# Side-chain preferences of a minibinder against a Paenibacillus LXG protein

The surface covered by the binder was largely helical, a stretch of aliphatic and aromatic side chains interspersed with polar and charged ones. It belonged to an LXG domain-containing protein from Paenibacillus, and the sequence used may represent a single domain. A 64-residue minibinder lay against it with two helices.

Target sequence: MADIEHAFNQFLSIRMDYIDKSILSQSDEYKHLIGDCNRIFLDLLTKLPEDCKDTLQNYDTATTLLQGIAEVLMYKQGLHDGISLNRLSADT

Starting binder sequence: MSPTGEFEFEFEKTKYEAAKAAVSEIMRKMREQGTADEEVFSLLDELVELTKGTMEEVERLVSQ

Here is the predicted structure of the unmutated complex.
């Protein structure tokens, strides 16, 4: 069980890296949106009162973490469904 | 040991809601401090819209 779970997590990590490097990074629209977000984020850091900067930085950390979690959950669900269907076919 | 490996997660809603919450908190603080600034508020609104657009593009790309 532990070995299977570690292998599954390794597979998910490889898939998340593939999505990032092969799908997201190949989209000009995604790159433009991320670039504009980063530009505005940096501009805001120079203009916000000091006690607001932590709130903006927490937003950036939260959105990055949530994106990674969503991608992992989507692949875990799809892989789980595929394994279940394969087991049903094998039991004929 | 995690309490649960199960996440209830709607990626676009959660990220977009986090962005709106952060922007609302910043605007609230600036108004309370007397530091409200239309340029800053416009940038904050644009950031929220760009976050929404980014999440929609991610969903489109991974659904292909």
């Amino acid at each position: 069980m532990a070995d299977i779970e570690h292998a599954f997590n390794q597979f998910l990590s490889i898939r998340m890296d593939y999505i990032d490097k092969s799908i997201l990074s190949q989209s000009d629209e995604y790159k433009h949106l991320i670039g504009d977000c980063n530009r505005i984020f940096l501009d805001l850091l120079t203009k916000l009162p000091e006690d607001c900067k932590d709130t903006l930085q927490n937003y950036d950390t939260a959105t990055t973490l949530l994106q990674g979690i969503a991608e992992v959950l989507m692949y875990k669900q799809g892989l789980h469904d595929g394994i279940s269907l394969n087991r049903l076919s094998a039991d004929t | 040991m995690s309490p649960t490996g199960e996440f209830e997660f709607e990626f676009e809603k959660t990220k977009y809601e986090a962005a709106k919450a952060a922007v609302s908190e910043i605007m609230r603080k600036m108004r309370e401090q007397g530091t409200a600034d239309e340029e800053v508020f416009s940038l904050l609104d644009e950031l929220v819209e760009l976050t929404k657009g980014t999440m929609e593009e991610v969903e489109r790309l991974v659904s292909q």

All structures were computed, and every statement about binding is a prediction from a modelled interface rather than a measurement. Each design was made from, and compared with, the best one so far, called the template.

## The middle of the interface

Design 1 carried E25P/E46F: predicted binding deteriorated sharply versus the template. Binder E25, in helix 1, had rested against target T55, and binder E46, in helix 2, against target I40. The variant could not be placed reliably. Proline lacks a backbone amide hydrogen and may have disrupted helix 1, but its effect could not be separated from that of the phenylalanine.

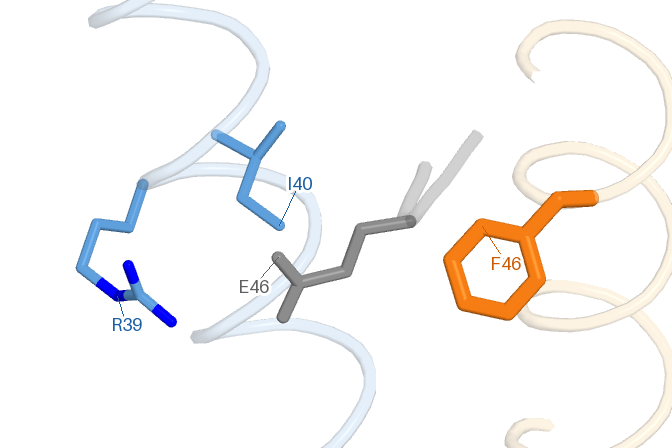
E46F laid onto the template's pose near target R39 and I40, with the old side chain gray, the new one orange and target residues blue. In every panel, a dashed line is a polar contact in that particular model; the discussion ignores those that don't recur across predictions.

In design 2, L47P greatly weakened predicted affinity. The leucine had reached from helix 2 to target C37, I40 and Y59, and no dependable pose emerged for its replacement. Proline probably both removed hydrophobic packing and distorted the helix supporting the neighbouring contacts.

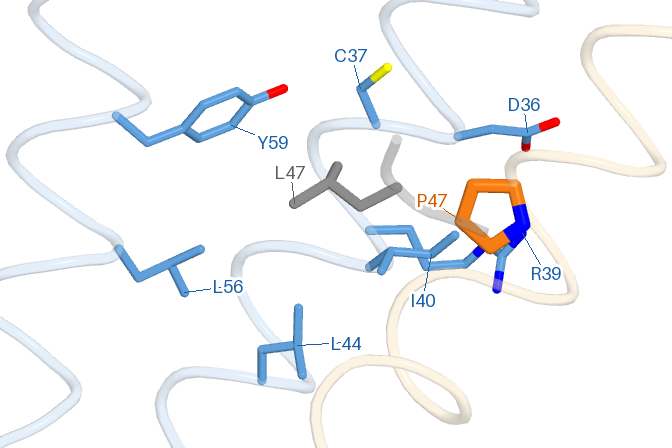
L47P laid onto the template's pose, with target residues including C37, I40 and Y59.

Design 3, the binder with I26Y, was predicted to underperform the template. The isoleucine in helix 1 had nestled among target L48, C52, T55 and L56, whereas tyrosine retained only L48 and C52. The pose shifted, and although new contacts formed elsewhere, binder A22, E25 and K29 lost their packing against target Y59, T55 and C52, respectively. The ring seemed too bulky for a site suited to a compact, branched side chain.

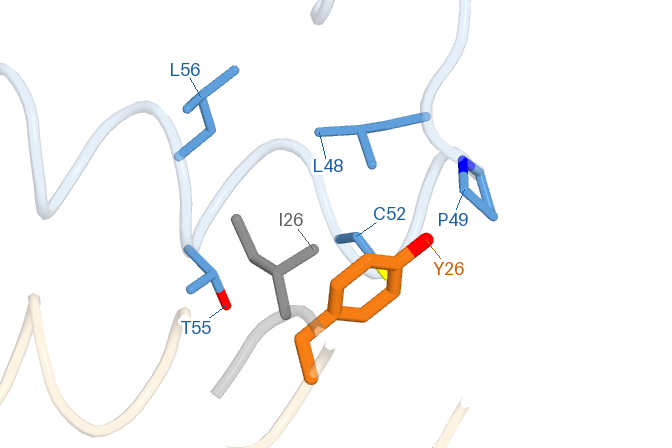
I26Y beside target L48, P49, C52, T55 and L56.

When it came to V40Y, in design 4, modelled binding got worse. The valine in helix 2 had only grazed target L44, K47 and L48. Tyrosine lay against target K47, and binder M30 gained contact with target L48. These added contacts did not explain the decline.

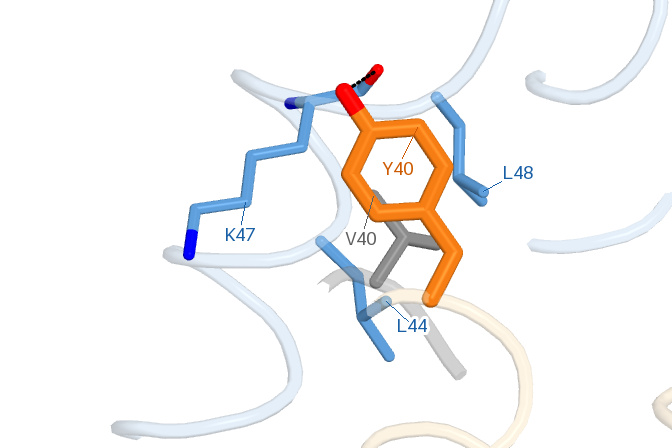
V40Y beside target L44, K47 and L48.

## Helix 2 and the interface margins

Swapped into the template in design 5, L50A did not appreciably alter predicted binding. Leucine had leaned on target D36 and C37, while alanine merely brushed target C37 and I40. The leucine's packing apparently contributed little.

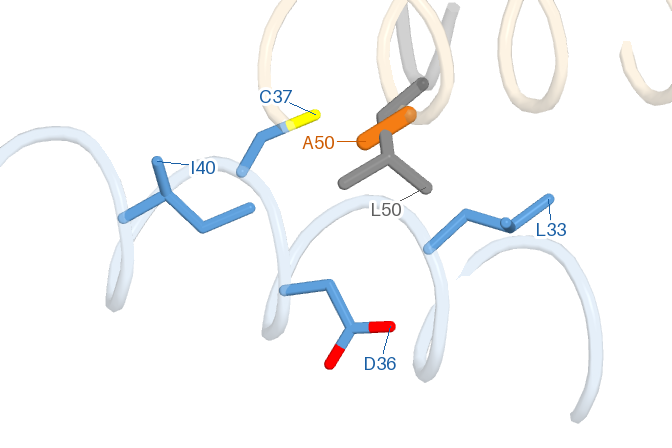
L50A beside target L33, D36, C37 and I40.

Design 6 carried L50K/L61E: computed binding held roughly steady. The lysine formed a salt bridge with target D36 but gave up the packing against C37. The glutamate kept the former leucine's contacts with target L24 and S27 and added a hydrogen bond to S27. Such polar pairs may only have repaid the cost of shedding water, although contacts also came and went elsewhere.

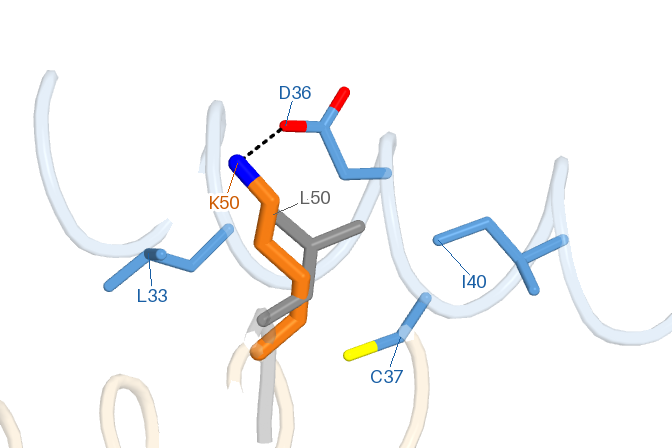
L50K beside target L33, D36, C37 and I40.

In design 7, F11D/L50S left predicted affinity essentially as it was. Binder F11, in helix 1, had touched target A70, but aspartate found no lasting partner. Serine, like alanine before it, only skimmed target C37 and I40. New contacts from binder E12 and Y16 to target L66 may have offset the losses. Position 50 had now accepted small, charged and polar replacements.

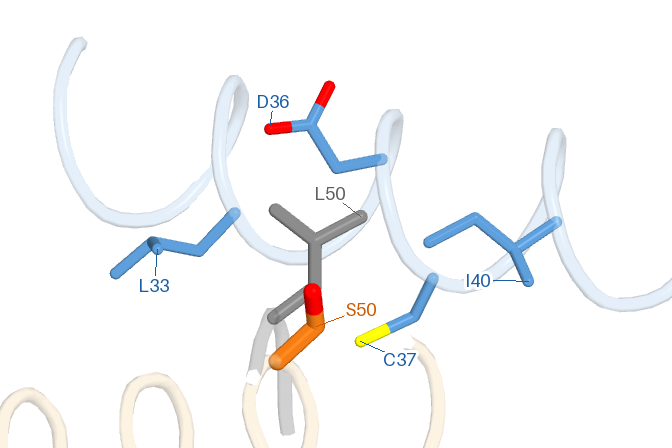
L50S beside target L33, D36, C37 and I40.

Design 8, the binder with T54Y, approximately matched the template in predicted binding. Threonine had contacted target Y30 and I34. Tyrosine contacted target L33 and I34 and hydrogen-bonded to the backbone of target T63, while binder E57 lost touch with target L33. The ring appeared to exchange contacts for others of similar value.

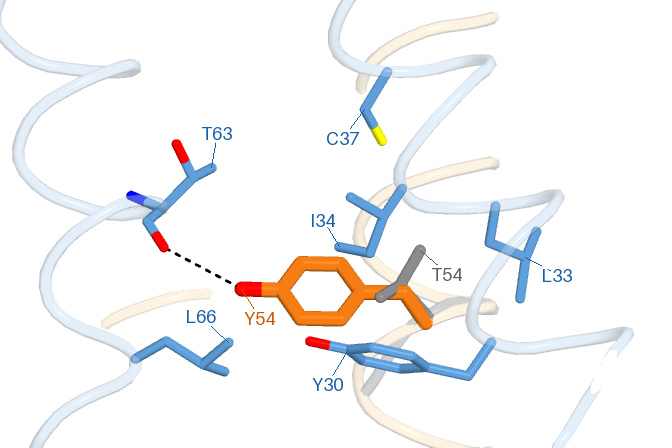
T54Y among target Y30, L33, I34, C37, T63 and L66.

As for L43F, in design 9, modelled binding became far worse. The leucine in helix 2 had fitted against target I40 and L44, and the variant yielded no trustworthy pose. Because phenylalanine is also hydrophobic, the likely problem was shape, with a broad, rigid ring replacing a smaller aliphatic group.

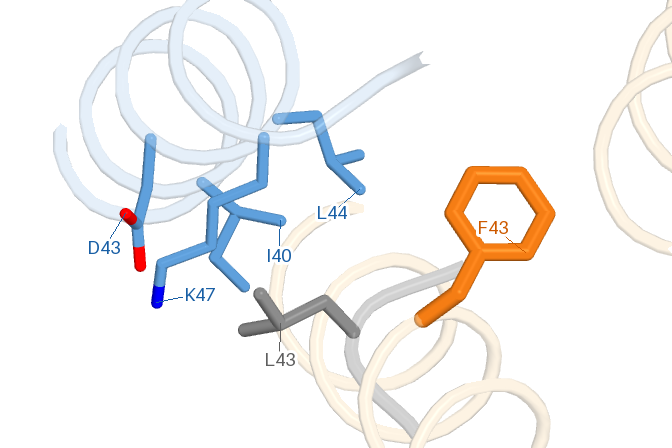
L43F laid onto the template's pose near target I40, D43, L44 and K47.

Introduced in design 10, V62I made little difference to predicted binding. Near the end of helix 2, valine had made glancing contact with target I19, and isoleucine made equally faint contact with target K76. An extra methylene presumably had little to bury there.

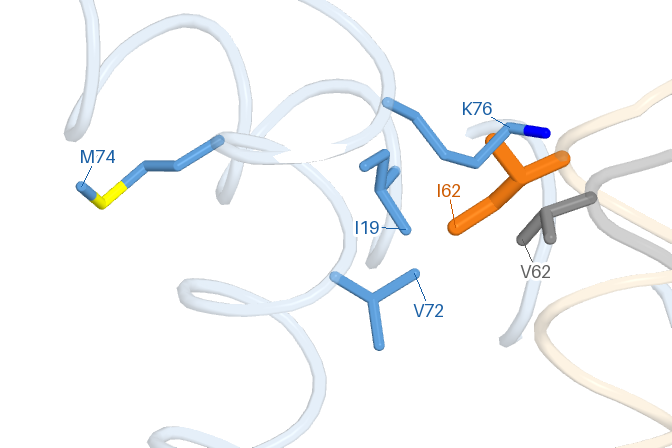
V62I with target I19, V72, M74 and K76.

Design 11 carried Q33E: predicted binding remained about level with the template. The glutamine in helix 1 had hydrogen-bonded to target D51, whereas glutamate placed a negative charge beside that aspartate. Binder K29 also lost its hydrogen bond to target T55. The contacts did not explain this tolerance, though water may have screened the repulsion. The starting sequence remained the template.

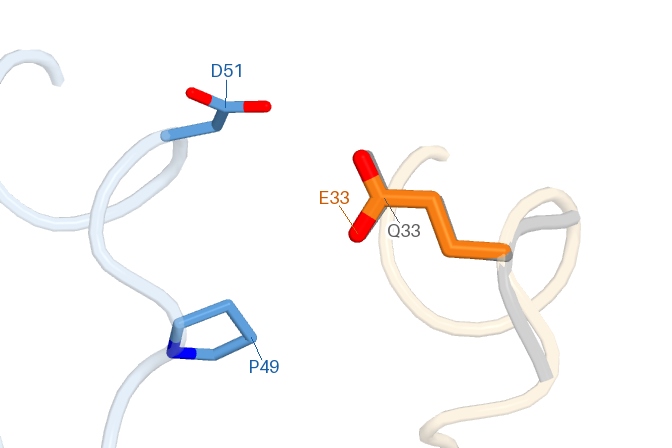
Q33E near target P49 and D51, with the old binder laid onto the new pose.

## The surfaces around target Y30, Y59 and L73

In design 12, E12Y/T54M improved predicted affinity. Binder E12, in helix 1, had lacked a stable partner, while tyrosine reached target L66, I69 and A70. Methionine kept the threonine's contacts with target Y30 and I34 and extended to L33 and C37, as its flexible, nonpolar chain was well suited to do. Either mutation could have helped by covering hydrophobic surface, and neither was tested alone. Both were carried into the new template.

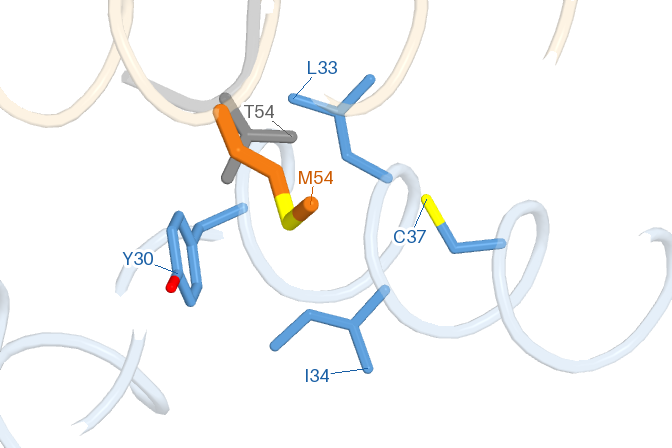
T54M among target Y30, L33, I34 and C37, with the old binder laid onto the new pose.

Design 13, the binder with F7I, was predicted to perform about as well as this template. Binder F7, early in helix 1, had touched target L73 in the starting complex, but now neither phenylalanine nor isoleucine held a steady contact. That probably accounted for the indifference, and the mutation was not retained.

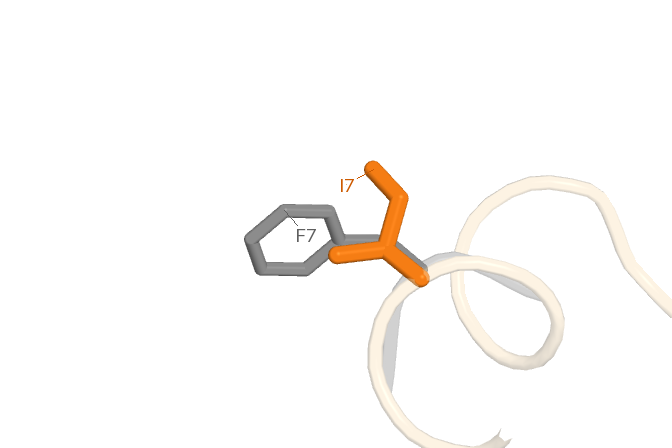
F7I, with no target residue close enough to be drawn.

With G53A, in design 14, computed binding stayed about where it was. The glycine in helix 2 had scarcely reached target L33, and alanine's methyl group settled against it. The added contact was apparently too small to matter, and the template was unchanged.

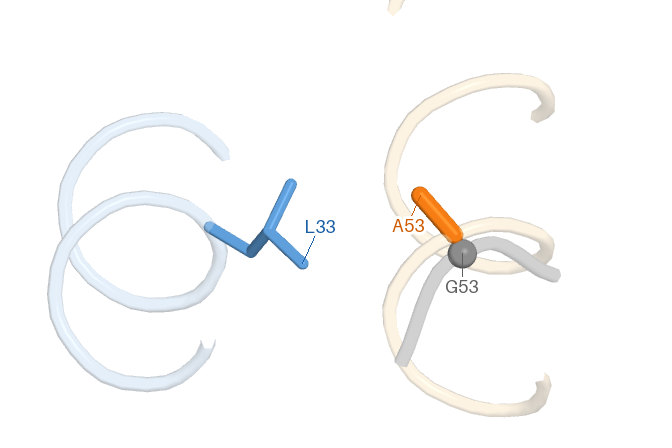
G53A beside target L33.

Swapped into the template in design 15, A18L boosted predicted binding. The alanine in helix 1 had made no persistent contact, whereas leucine reached target Y59, whose ring offered a broad surface for an aliphatic side chain. The pose also shifted, bringing binder P3, T4 and F7 against target Q77, M74 and L73, respectively, while binder E8 lost its salt bridge to target K76. The gain may have reflected both the direct packing and this repositioning. A18L was carried forward.

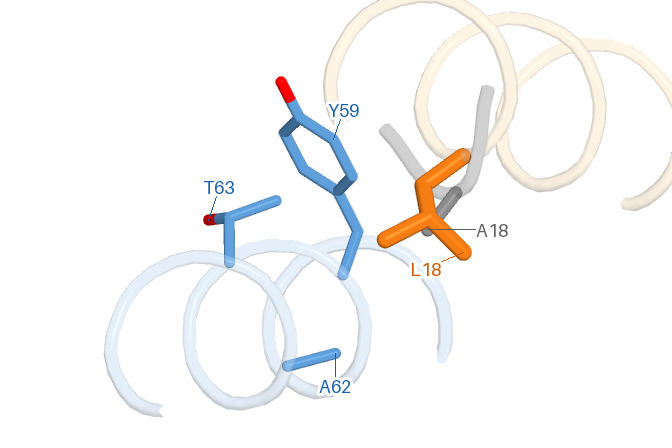
A18L near target Y59, A62 and T63, with the old binder laid onto the new pose.

Design 16 carried T4N/V58W: predicted binding deteriorated versus the template. Binder T4 had rested on target M74, but asparagine only brushed M74 and Q77. In helix 2, tryptophan kept the valine's contact with target L24 and added I23. Looser packing at position 4 or crowding at position 58 could have been responsible, and neither mutation was kept.

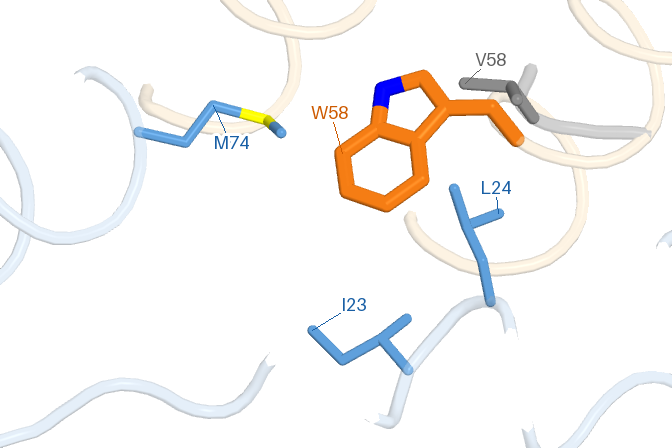
V58W beside target I23, L24 and M74.

In design 17, F7I, now made on the template containing A18L, improved predicted affinity. Here phenylalanine had contacted target L73, M74 and Q77, and isoleucine kept these partners while adding target A70. Binder L18 also gained contact with target T63, while binder K15 lost contact with target Y59. The branched side chain may have fitted this helical face more closely. The contrast with design 13 suggested that the mutation mattered only once the pose held position 7 against the target. It was retained.

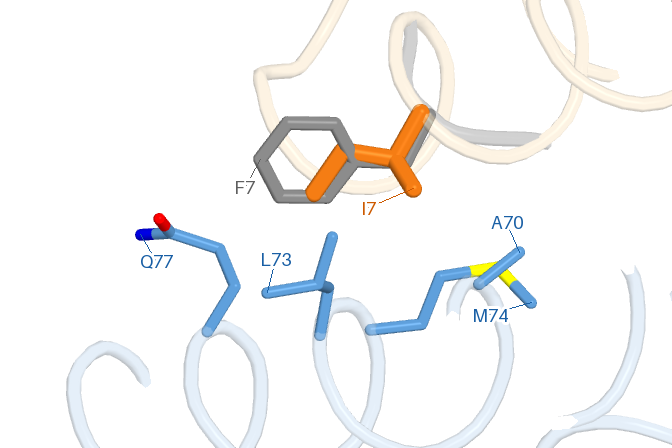
F7I beside target A70, L73, M74 and Q77.

## The interface as a whole

The best design overall was design 17, which combined F7I/E12Y/A18L/T54M. Its predicted binding was far better than that of the starting binder, and its interface was modelled with confidence.

Final binder sequence: MSPTGEIEFEFYKTKYELAKAAVSEIMRKMREQGTADEEVFSLLDELVELTKGMMEEVERLVSQ

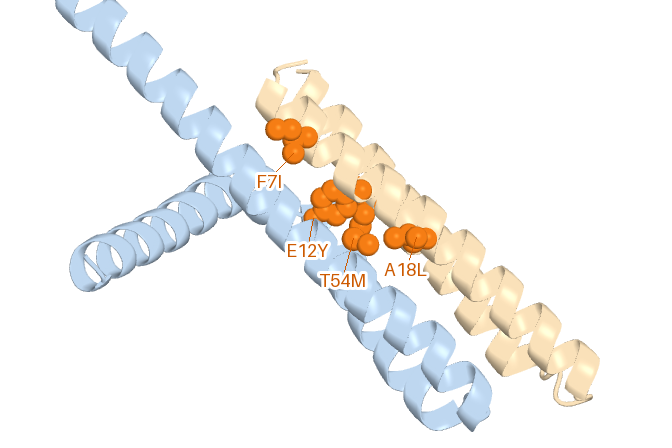
The whole final complex, with the target pale blue, the binder pale orange and side chains that differ from the start as orange spheres.

The predictions favored well-fitted hydrophobic side chains along both binder helices. On helix 1, the clearest gains came from leucine at position 18, against target Y59 and T63, and isoleucine at position 7, against the target face from A70 to Q77. Tyrosine at binder position 12 and methionine at 54 were favored as a pair. In the final model, the methionine covered target Y30, L33, I34 and C37, while the tyrosine had changed partners, lying against target L24 and Y30 and hydrogen-bonding to the latter.

Between the target's I40 and Y59, the predictions favored keeping the binder's aliphatic I26, L43 and L47. Polar contacts accompanied this packing, including a salt bridge from binder E39 to target K47 and a hydrogen bond from binder E57 to target S27, although neither position was varied. Binder positions 33, 50, 53 and 62 tolerated the replacements tried, as did 11 and 61 within paired mutations.

The changes to avoid were aromatic rings at binder positions 26, 40 and 43, proline at 47, and the combinations E25P/E46F and T4N/V58W. Overall, the predictions favored intact helices, compact aliphatic residues where the fit was already close, and longer nonpolar side chains where hydrophobic target surface lay just out of reach.